Fitting a helical minibinder to a Streptomyces NTF2 family protein

How do you hold on to a surface where greasy side chains sit among hydroxyls, backbone groups and charges? Covering the nonpolar parts releases water, but any polar group buried along the way needs a new partner. That is the problem posed by our target, a nuclear transport factor 2 family protein from Streptomyces. Every structure and binding effect here is computed, and none is measured.

Here is the target: MDTSSTRRRFFRTAGGVSLAAVATTAAAPPVSATGLGSQTTDGTIEPGPATDLVQRFCTAWSRLDAAELGAFFTEDATYRNIPIPGVCSGREAIQEALAGQIQVLQYTTLTVQSAVSWQNTVIATRIDSFRYTNSDHDVDLPIVGVFQLTPDFLYFTSWVDYFDLAQSEFETVG

And here is our starting binder, 66 residues long: MSEEEKEAKELIEKYLDELAKNPNSPEAKDKILNALVEIKKYLSDETKKEAYERIIEILEEYFEKQ

A model of the two together, with the target as the first chain:
Amino acid sequence: MDTSSTRRRFFRTAGGVSLAAVATTAAAPPVSATGLGSQTTDGTIEPGPATDLVQRFCTAWSRLDAAELGAFFTEDATYRNIPIPGVCSGREAIQEALAGQIQVLQYTTLTVQSAVSWQNTVIATRIDSFRYTNSDHDVDLPIVGVFQLTPDFLYFTSWVDYFDLAQSEFETVG
Amino acid sequence: MSEEEKEAKELIEKYLDELAKNPNSPEAKDKILNALVEIKKYLSDETKKEAYERIIEILEEYFEKQ
Repeated sequence: MDTSSTRRRFFRTAGGVSLAAVATTAAAPPVSATGLGSQTTDGTIEPGPATDLVQRFCTAWSRLDAAELGAFFTEDATYRNIPIPGVCSGREAIQEALAGQIQVLQYTTLTVQSAVSWQNTVIATRIDSFRYTNSDHDVDLPIVGVFQLTPDFLYFTSWVDYFDLAQSEFETVG
Repeated sequence: MSEEEKEAKELIEKYLDELAKNPNSPEAKDKILNALVEIKKYLSDETKKEAYERIIEILEEYFEKQ
């Protein structure tokens, strides 16, 4: 019996009036408050509501608030990191997984380099810059993220990240 | 098919080949995405779908095996 798997499957569905669920349209900061960084990238970010959602999500990460990040997802959304086994199924599972990641970070910044959309799909390249709590050096991790969005472009139904596991230094965090 | 469409398809196939050879290269990743932003207006919906699916296929095949 694997207690880790059991905990992942028994996420609390009650008590979780997340701030994100209450403020789904207002959970993300106004684009003008965070848009300067996205407009100054040398890569090409296709303008539009789909790529805007991805940029707002990436910008929100520096606030290290799992409930705020969870609010970007539909209730039954999925999240995967391709080099790491497992799929997070559901907003509550996703929020818990992101909370776990946040607990081991001193800081994190997700910077979108290029992004393109087609229908409800966004493919974005980014650099994630972060430092683990027990580390004295930064990690700069190139990632391709693939996002599926609701038709109104307000929420993610899926988030998949592709990256090199060794470059993430994930297995050195102890 | 117009000359612009033909050139756009050739460029996309070239950059998809480059990505397939070096899937972890930030340069290869950005080249295909930047190209798509610029030239997808010349591509049919079917060609765009195939390009997006091919990008994802390349990435998944490479990074799942790490």

The binder lays its second and third helices across several target strands and the neighboring loops. In each round, a script makes one swap in the baseline, meaning the best design so far.

Round 1. We begin with p.Tyr52Phe in helix 3. The tyrosine rests against target Val116, Ser117, Trp118 and Ile123, and hydrogen-bonds to the Ser117 backbone. The swap is predicted to be strongly deleterious, and the model cannot place the binder reliably. Since only the hydroxyl is removed, that hydrogen bond is probably an anchor.

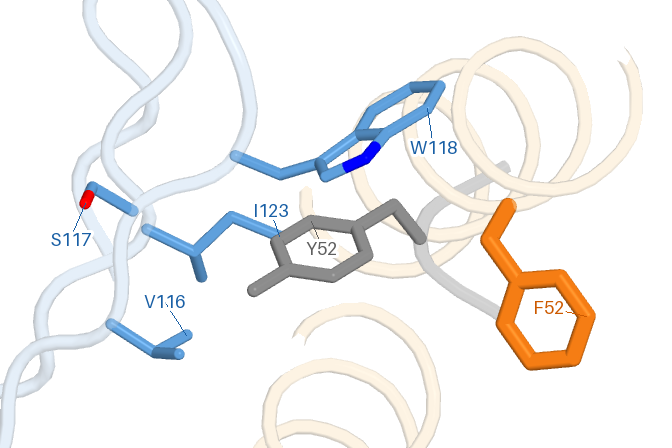
Here p.Tyr52Phe is shown beside target Val116, Ser117, Trp118 and Ile123, with the old side chain gray, the new one orange and the target's residues blue. In every panel, a dashed line is a polar contact in that particular model; the text follows the consensus of the predictions, so the two can differ.

Round 2. Further along that helix, p.Leu59Ala shortens a side chain touching target Val144 and Tyr162. This variant is far less likely to bind, by the model, and no dependable arrangement emerges. A methyl group presumably cannot span those two hydrophobic partners.

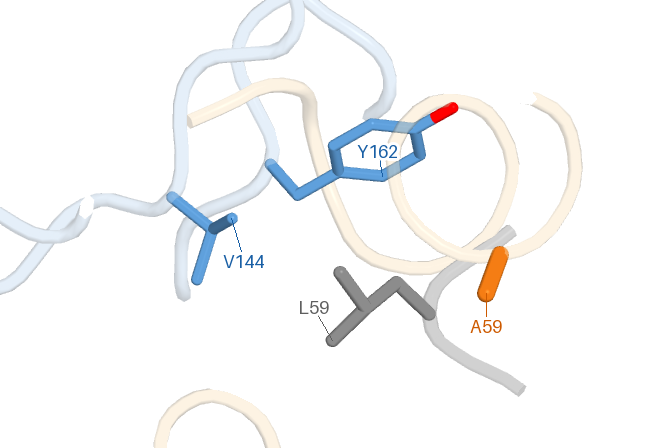
The p.Leu59Ala swap appears with target Val144 and Tyr162.

Round 3. Next, p.Ile56Ser replaces a helix 3 residue lying against target Ile123 and Val146. The change is computed to be highly unfavorable. Serine only grazes target Tyr162, and although binder Tyr52 picks up Thr121, binder Pro26 and Glu64 lose packing contacts. A small polar group likely leaves this greasy patch poorly covered.

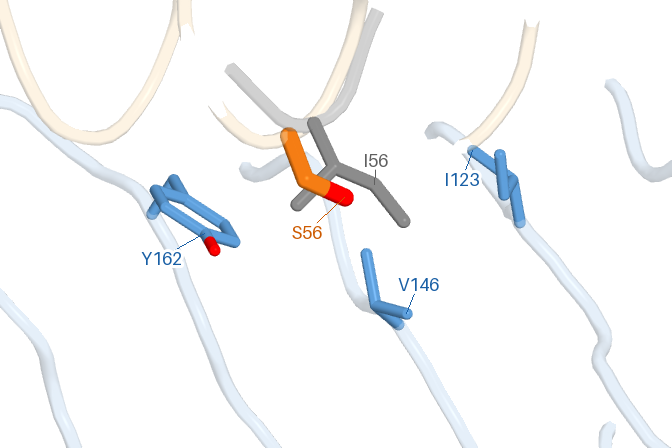
Target Ile123, Val146 and Tyr162 frame p.Ile56Ser.

Round 4. Near the end of helix 3, Phe63 contacts target Tyr162, Phe163 and Asp164, and we try p.Phe63Ile. The effect is predicted to be severely deleterious. With the binder's placement uncertain, we can only suspect that a branched side chain fits here poorly.

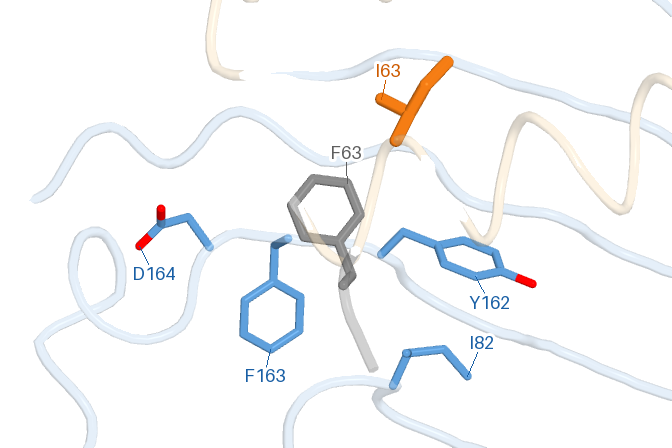
This view shows p.Phe63Ile with target Ile82, Tyr162, Phe163 and Asp164.

Round 5. Next door, p.Glu64Met removes a carboxylate that pairs with target Arg80, from a side chain that also touches Ile82. It is predicted to be neutral, so the baseline stands. Methionine keeps the Ile82 contact, and binder Glu60 gains a hydrogen bond to target Tyr162. The salt bridge seems dispensable, perhaps because water competes for it.

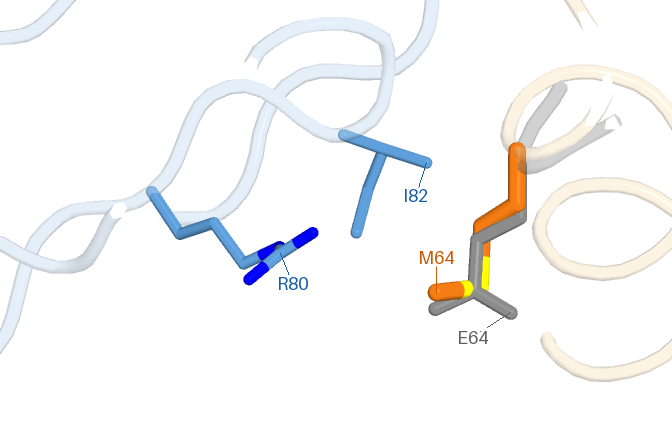
The p.Glu64Met swap is drawn with target Arg80 and Ile82.

Round 6. Over in helix 2, p.Asp30Asn alters a residue hydrogen-bonded to target Ser114 and Thr125. This is predicted to be beneficial, and it becomes the baseline. Asparagine keeps both bonds and adds one to target Gln113. An amide can donate as well as accept, and probably costs less to bury than a charge.

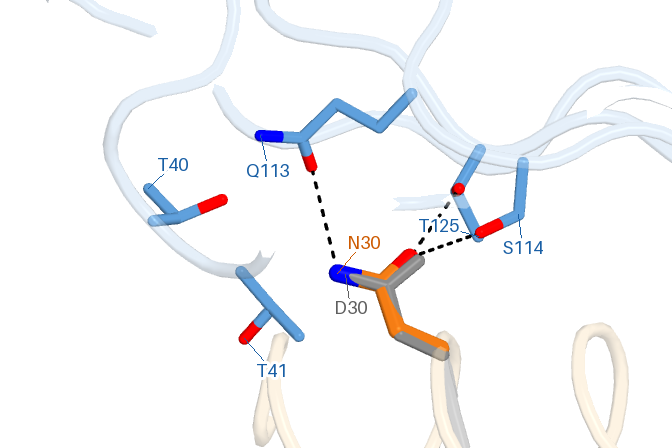
Around p.Asp30Asn are target Thr40, Thr41, Gln113, Ser114 and Thr125.

Round 7. With p.Phe63Leu, we return to the ring that meets target Tyr162, Phe163 and Asp164. The model makes this variant much less likely to bind. The binder sits differently, and leucine finds no lasting partner. Hydrophobicity alone apparently does not reproduce the ring's fit.

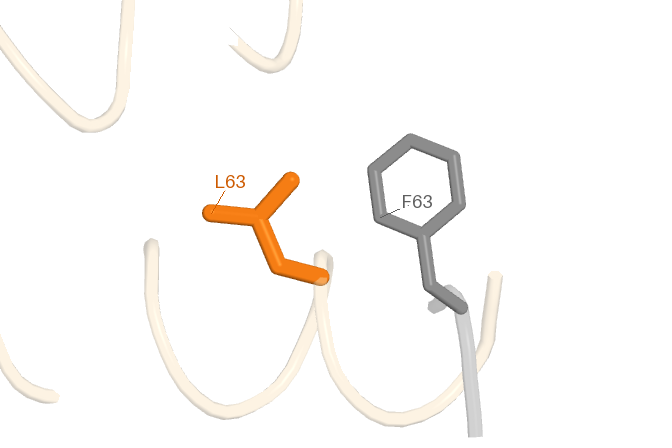
Here is p.Phe63Leu, with no target residue near enough to draw.

Round 8. In helix 2, Asn34 touches target Gly43 and hydrogen-bonds to Ser114 and the Thr44 backbone. The swap p.Asn34His is computed to be unfavorable. Histidine touches and hydrogen-bonds to Thr44 but lets go of the other two, while binder Glu60 loses a contact with target Ile82. The compact amide probably bridges loop and strand better.

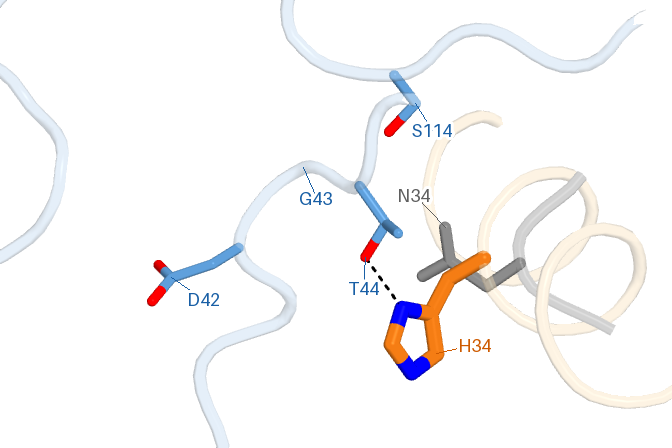
Target Asp42, Gly43, Thr44 and Ser114 accompany p.Asn34His.

Round 9. One turn on, p.Val37Gly strips away a side chain nestled among target Thr44, Glu46 and Val116. Binding becomes less likely, by the model. Glycine makes no persistent contact, and the binder adopts another position. Both lost packing and a floppier helix could contribute.

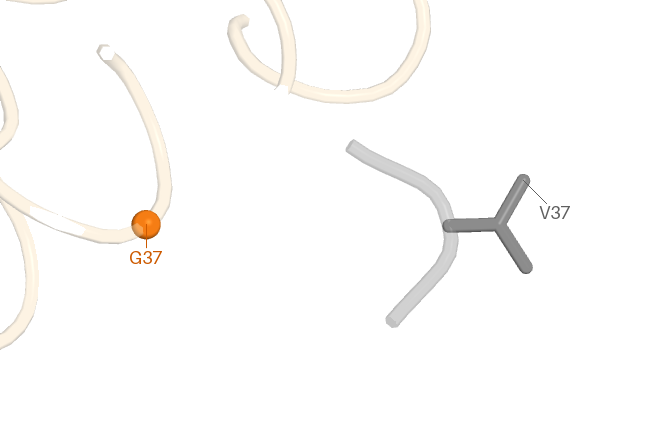
The p.Val37Gly swap is shown with no target residue in drawing range.

Round 10. In helix 3, p.Ile55Ala trims a residue whose one target partner is Ile123. The result is computed to be very unfavorable. Alanine no longer reaches the target. That is a large cost for this contact, so isoleucine may also brace the binder's own helices.

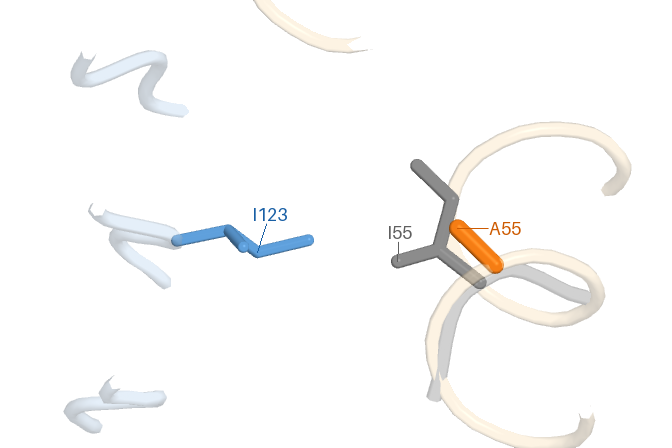
We see p.Ile55Ala alongside target Ile123.

Round 11. Now p.Phe63Lys puts a flexible, charged chain in place of the ring against target Tyr162, Phe163 and Asp164. It is predicted to be markedly deleterious. The binder shifts, its Glu60 leaves target Ile82, and lysine holds nothing consistently. A nearby aspartate evidently does not guarantee a salt bridge.

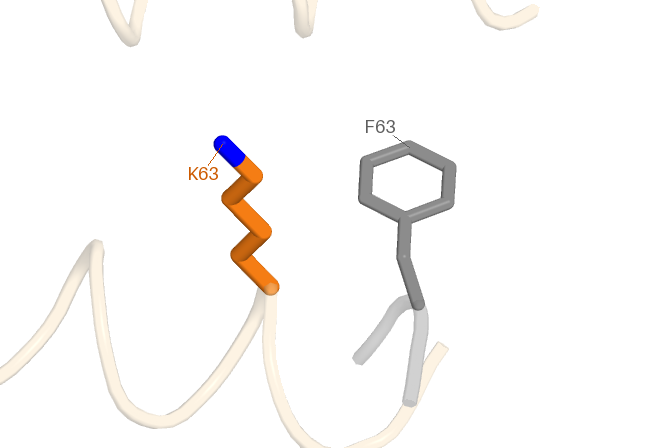
This close-up of p.Phe63Lys has no target residue near enough to include.

Round 12. With p.Phe63Ser, a small polar residue replaces that same ring beside target Tyr162, Phe163 and Asp164. The swap is predicted to be neutral and is not kept. Serine touches target Ile82 and Pro83, while binder Glu60 loses Ile82. Binder Tyr62 now hydrogen-bonds to target Asp164, and binder Gln66 touches Asp164 and bonds to the Phe163 backbone. Perhaps serine leaves room for a compensating arrangement that isoleucine, leucine and lysine do not allow.

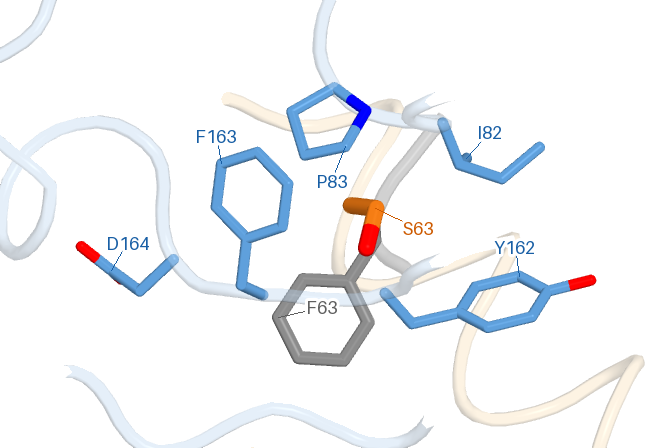
Target Ile82, Pro83, Tyr162, Phe163 and Asp164 are drawn with p.Phe63Ser.

Round 13. The swap p.Ile56Leu moves the branch point of a side chain that, in the current baseline, contacts target Val146. The variant is about as likely to bind, by the model, and isoleucine stays. Leucine retains Val146, though binder Ile55 and Glu60 lose target Ile123 and Ile82, respectively. Taken with the serine result, this suggests that nonpolar bulk matters more than exact shape.

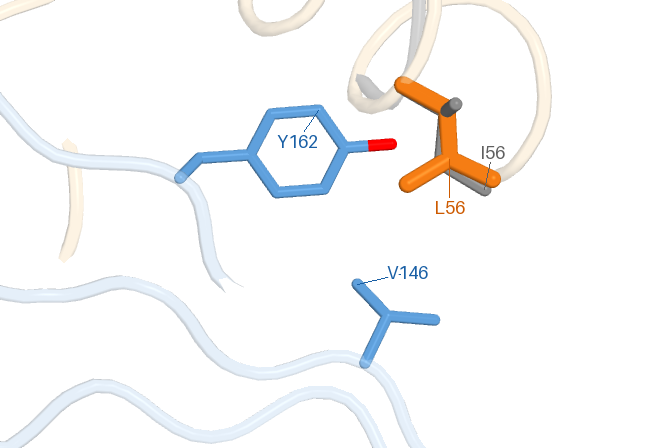
Here p.Ile56Leu appears with target Val146 and Tyr162.

Round 14. Back in helix 2, p.Lys29Gln changes a residue leaning on target Val144. This is computed to be favorable and joins Asn30 in the baseline. Glutamine keeps Val144, while binder Leu33 loses target Thr125. The contacts do not explain the gain, though a neutral group may sit more easily beside valine.

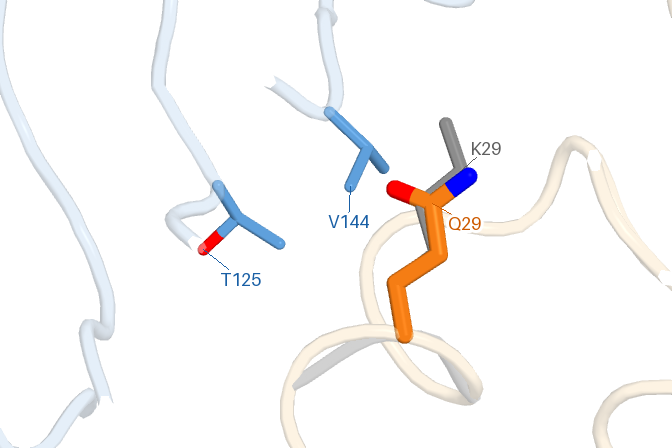
The p.Lys29Gln swap is shown with target Thr125 and Val144.

Round 15. Early in helix 3, p.Thr47Lys changes a residue with no regular target partner. The effect is predicted to be neutral, and the baseline is unchanged. Lysine finds no partner either, so this position probably contributes little to the interface.

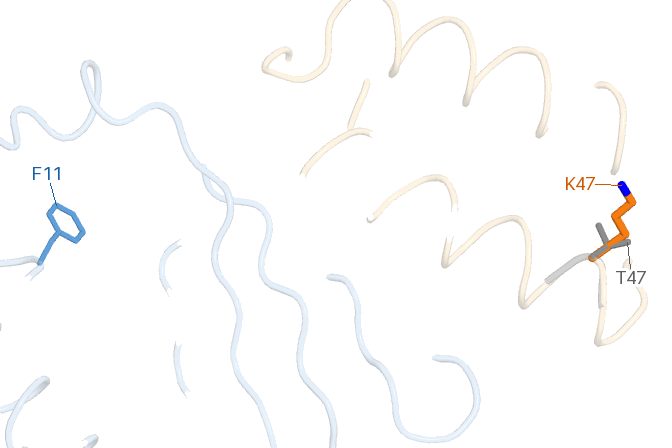
Target Phe11 is drawn with p.Thr47Lys.

Round 16. In helix 2, p.Glu38Ile also alters a residue without a stable target contact. It is predicted to be strongly deleterious. Isoleucine meets target Leu36 and the binder shifts. Binder Gln29 trades Val144 for Thr125 and the Ile143 backbone, and binder Ile32 gains Thr125. Meanwhile, binder Pro26 loses Pro142 and Asn30 loses its bond to Ser114. The new greasy spot may draw the binder out of register.

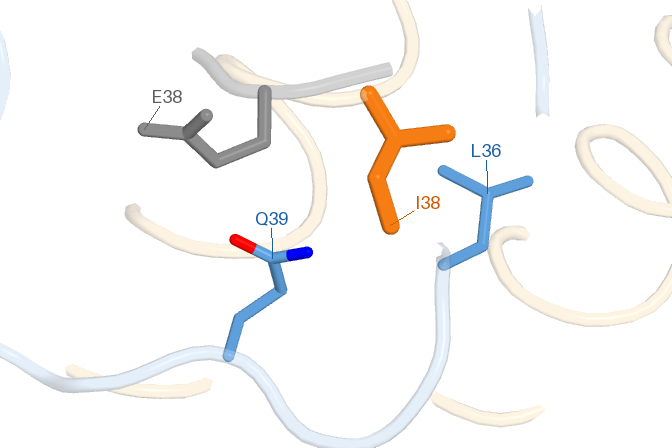
This view places p.Glu38Ile with target Leu36 and Gln39.

Round 17. At the start of helix 2, p.Pro26Ile replaces a ring resting on target Pro142. It is computed to be neither favorable nor unfavorable, and proline stays. Isoleucine merely brushes target Gln113 and Pro142, suggesting that this edge contact is forgiving.

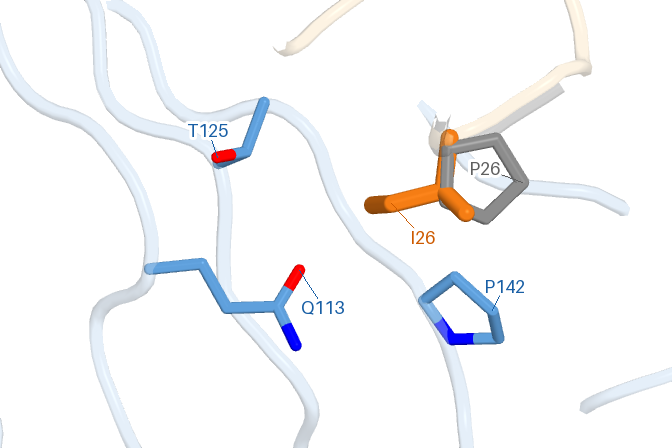
Target Gln113, Thr125 and Pro142 appear around p.Pro26Ile.

The best design overall carries p.Asp30Asn and p.Lys29Gln. It is more likely to bind than the start, by the model, and its interface is confidently predicted, although Asn30's extra bond to target Gln113 does not persist.

Its sequence is: MSEEEKEAKELIEKYLDELAKNPNSPEAQNKILNALVEIKKYLSDETKKEAYERIIEILEEYFEKQ

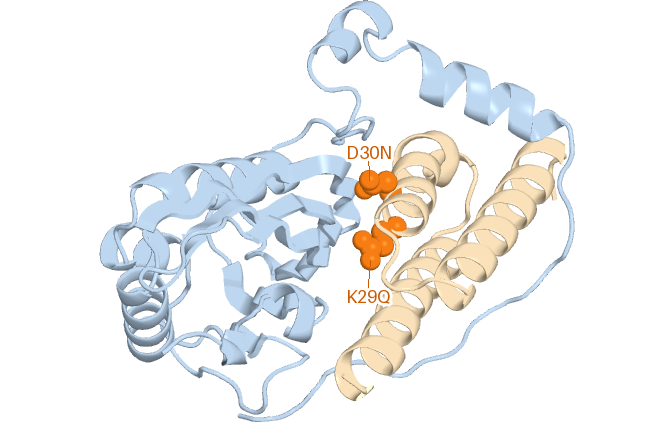
The whole final complex shows the target in pale blue, the binder in pale orange and the changed side chains as orange spheres.

So what does this target want? The predictions favor substantial hydrophobic side chains at binder positions 55, 56 and 59, covering target Ile123, Val146, Val144 and Tyr162, with valine at 37 against Val116. They favor tyrosine at 52, whose hydroxyl can reach the target's Ser117 backbone. In helix 2, they favor neutral amides: Gln29 beside target Val144, Asn30 at Ser114 and Thr125, and Asn34 bridging Ser114 and the Thr44 loop. Binder position 63 accepts phenylalanine or, with rearranged contacts, serine, while positions 26, 47 and 64 each tolerate the one alternative tried.

The predictions argue against shrinking the central hydrophobic residues, removing the Tyr52 hydroxyl, or putting histidine at 34. They also disfavor isoleucine, leucine or lysine at 63, and isoleucine at 38, even though the glutamate there lies outside the modelled interface.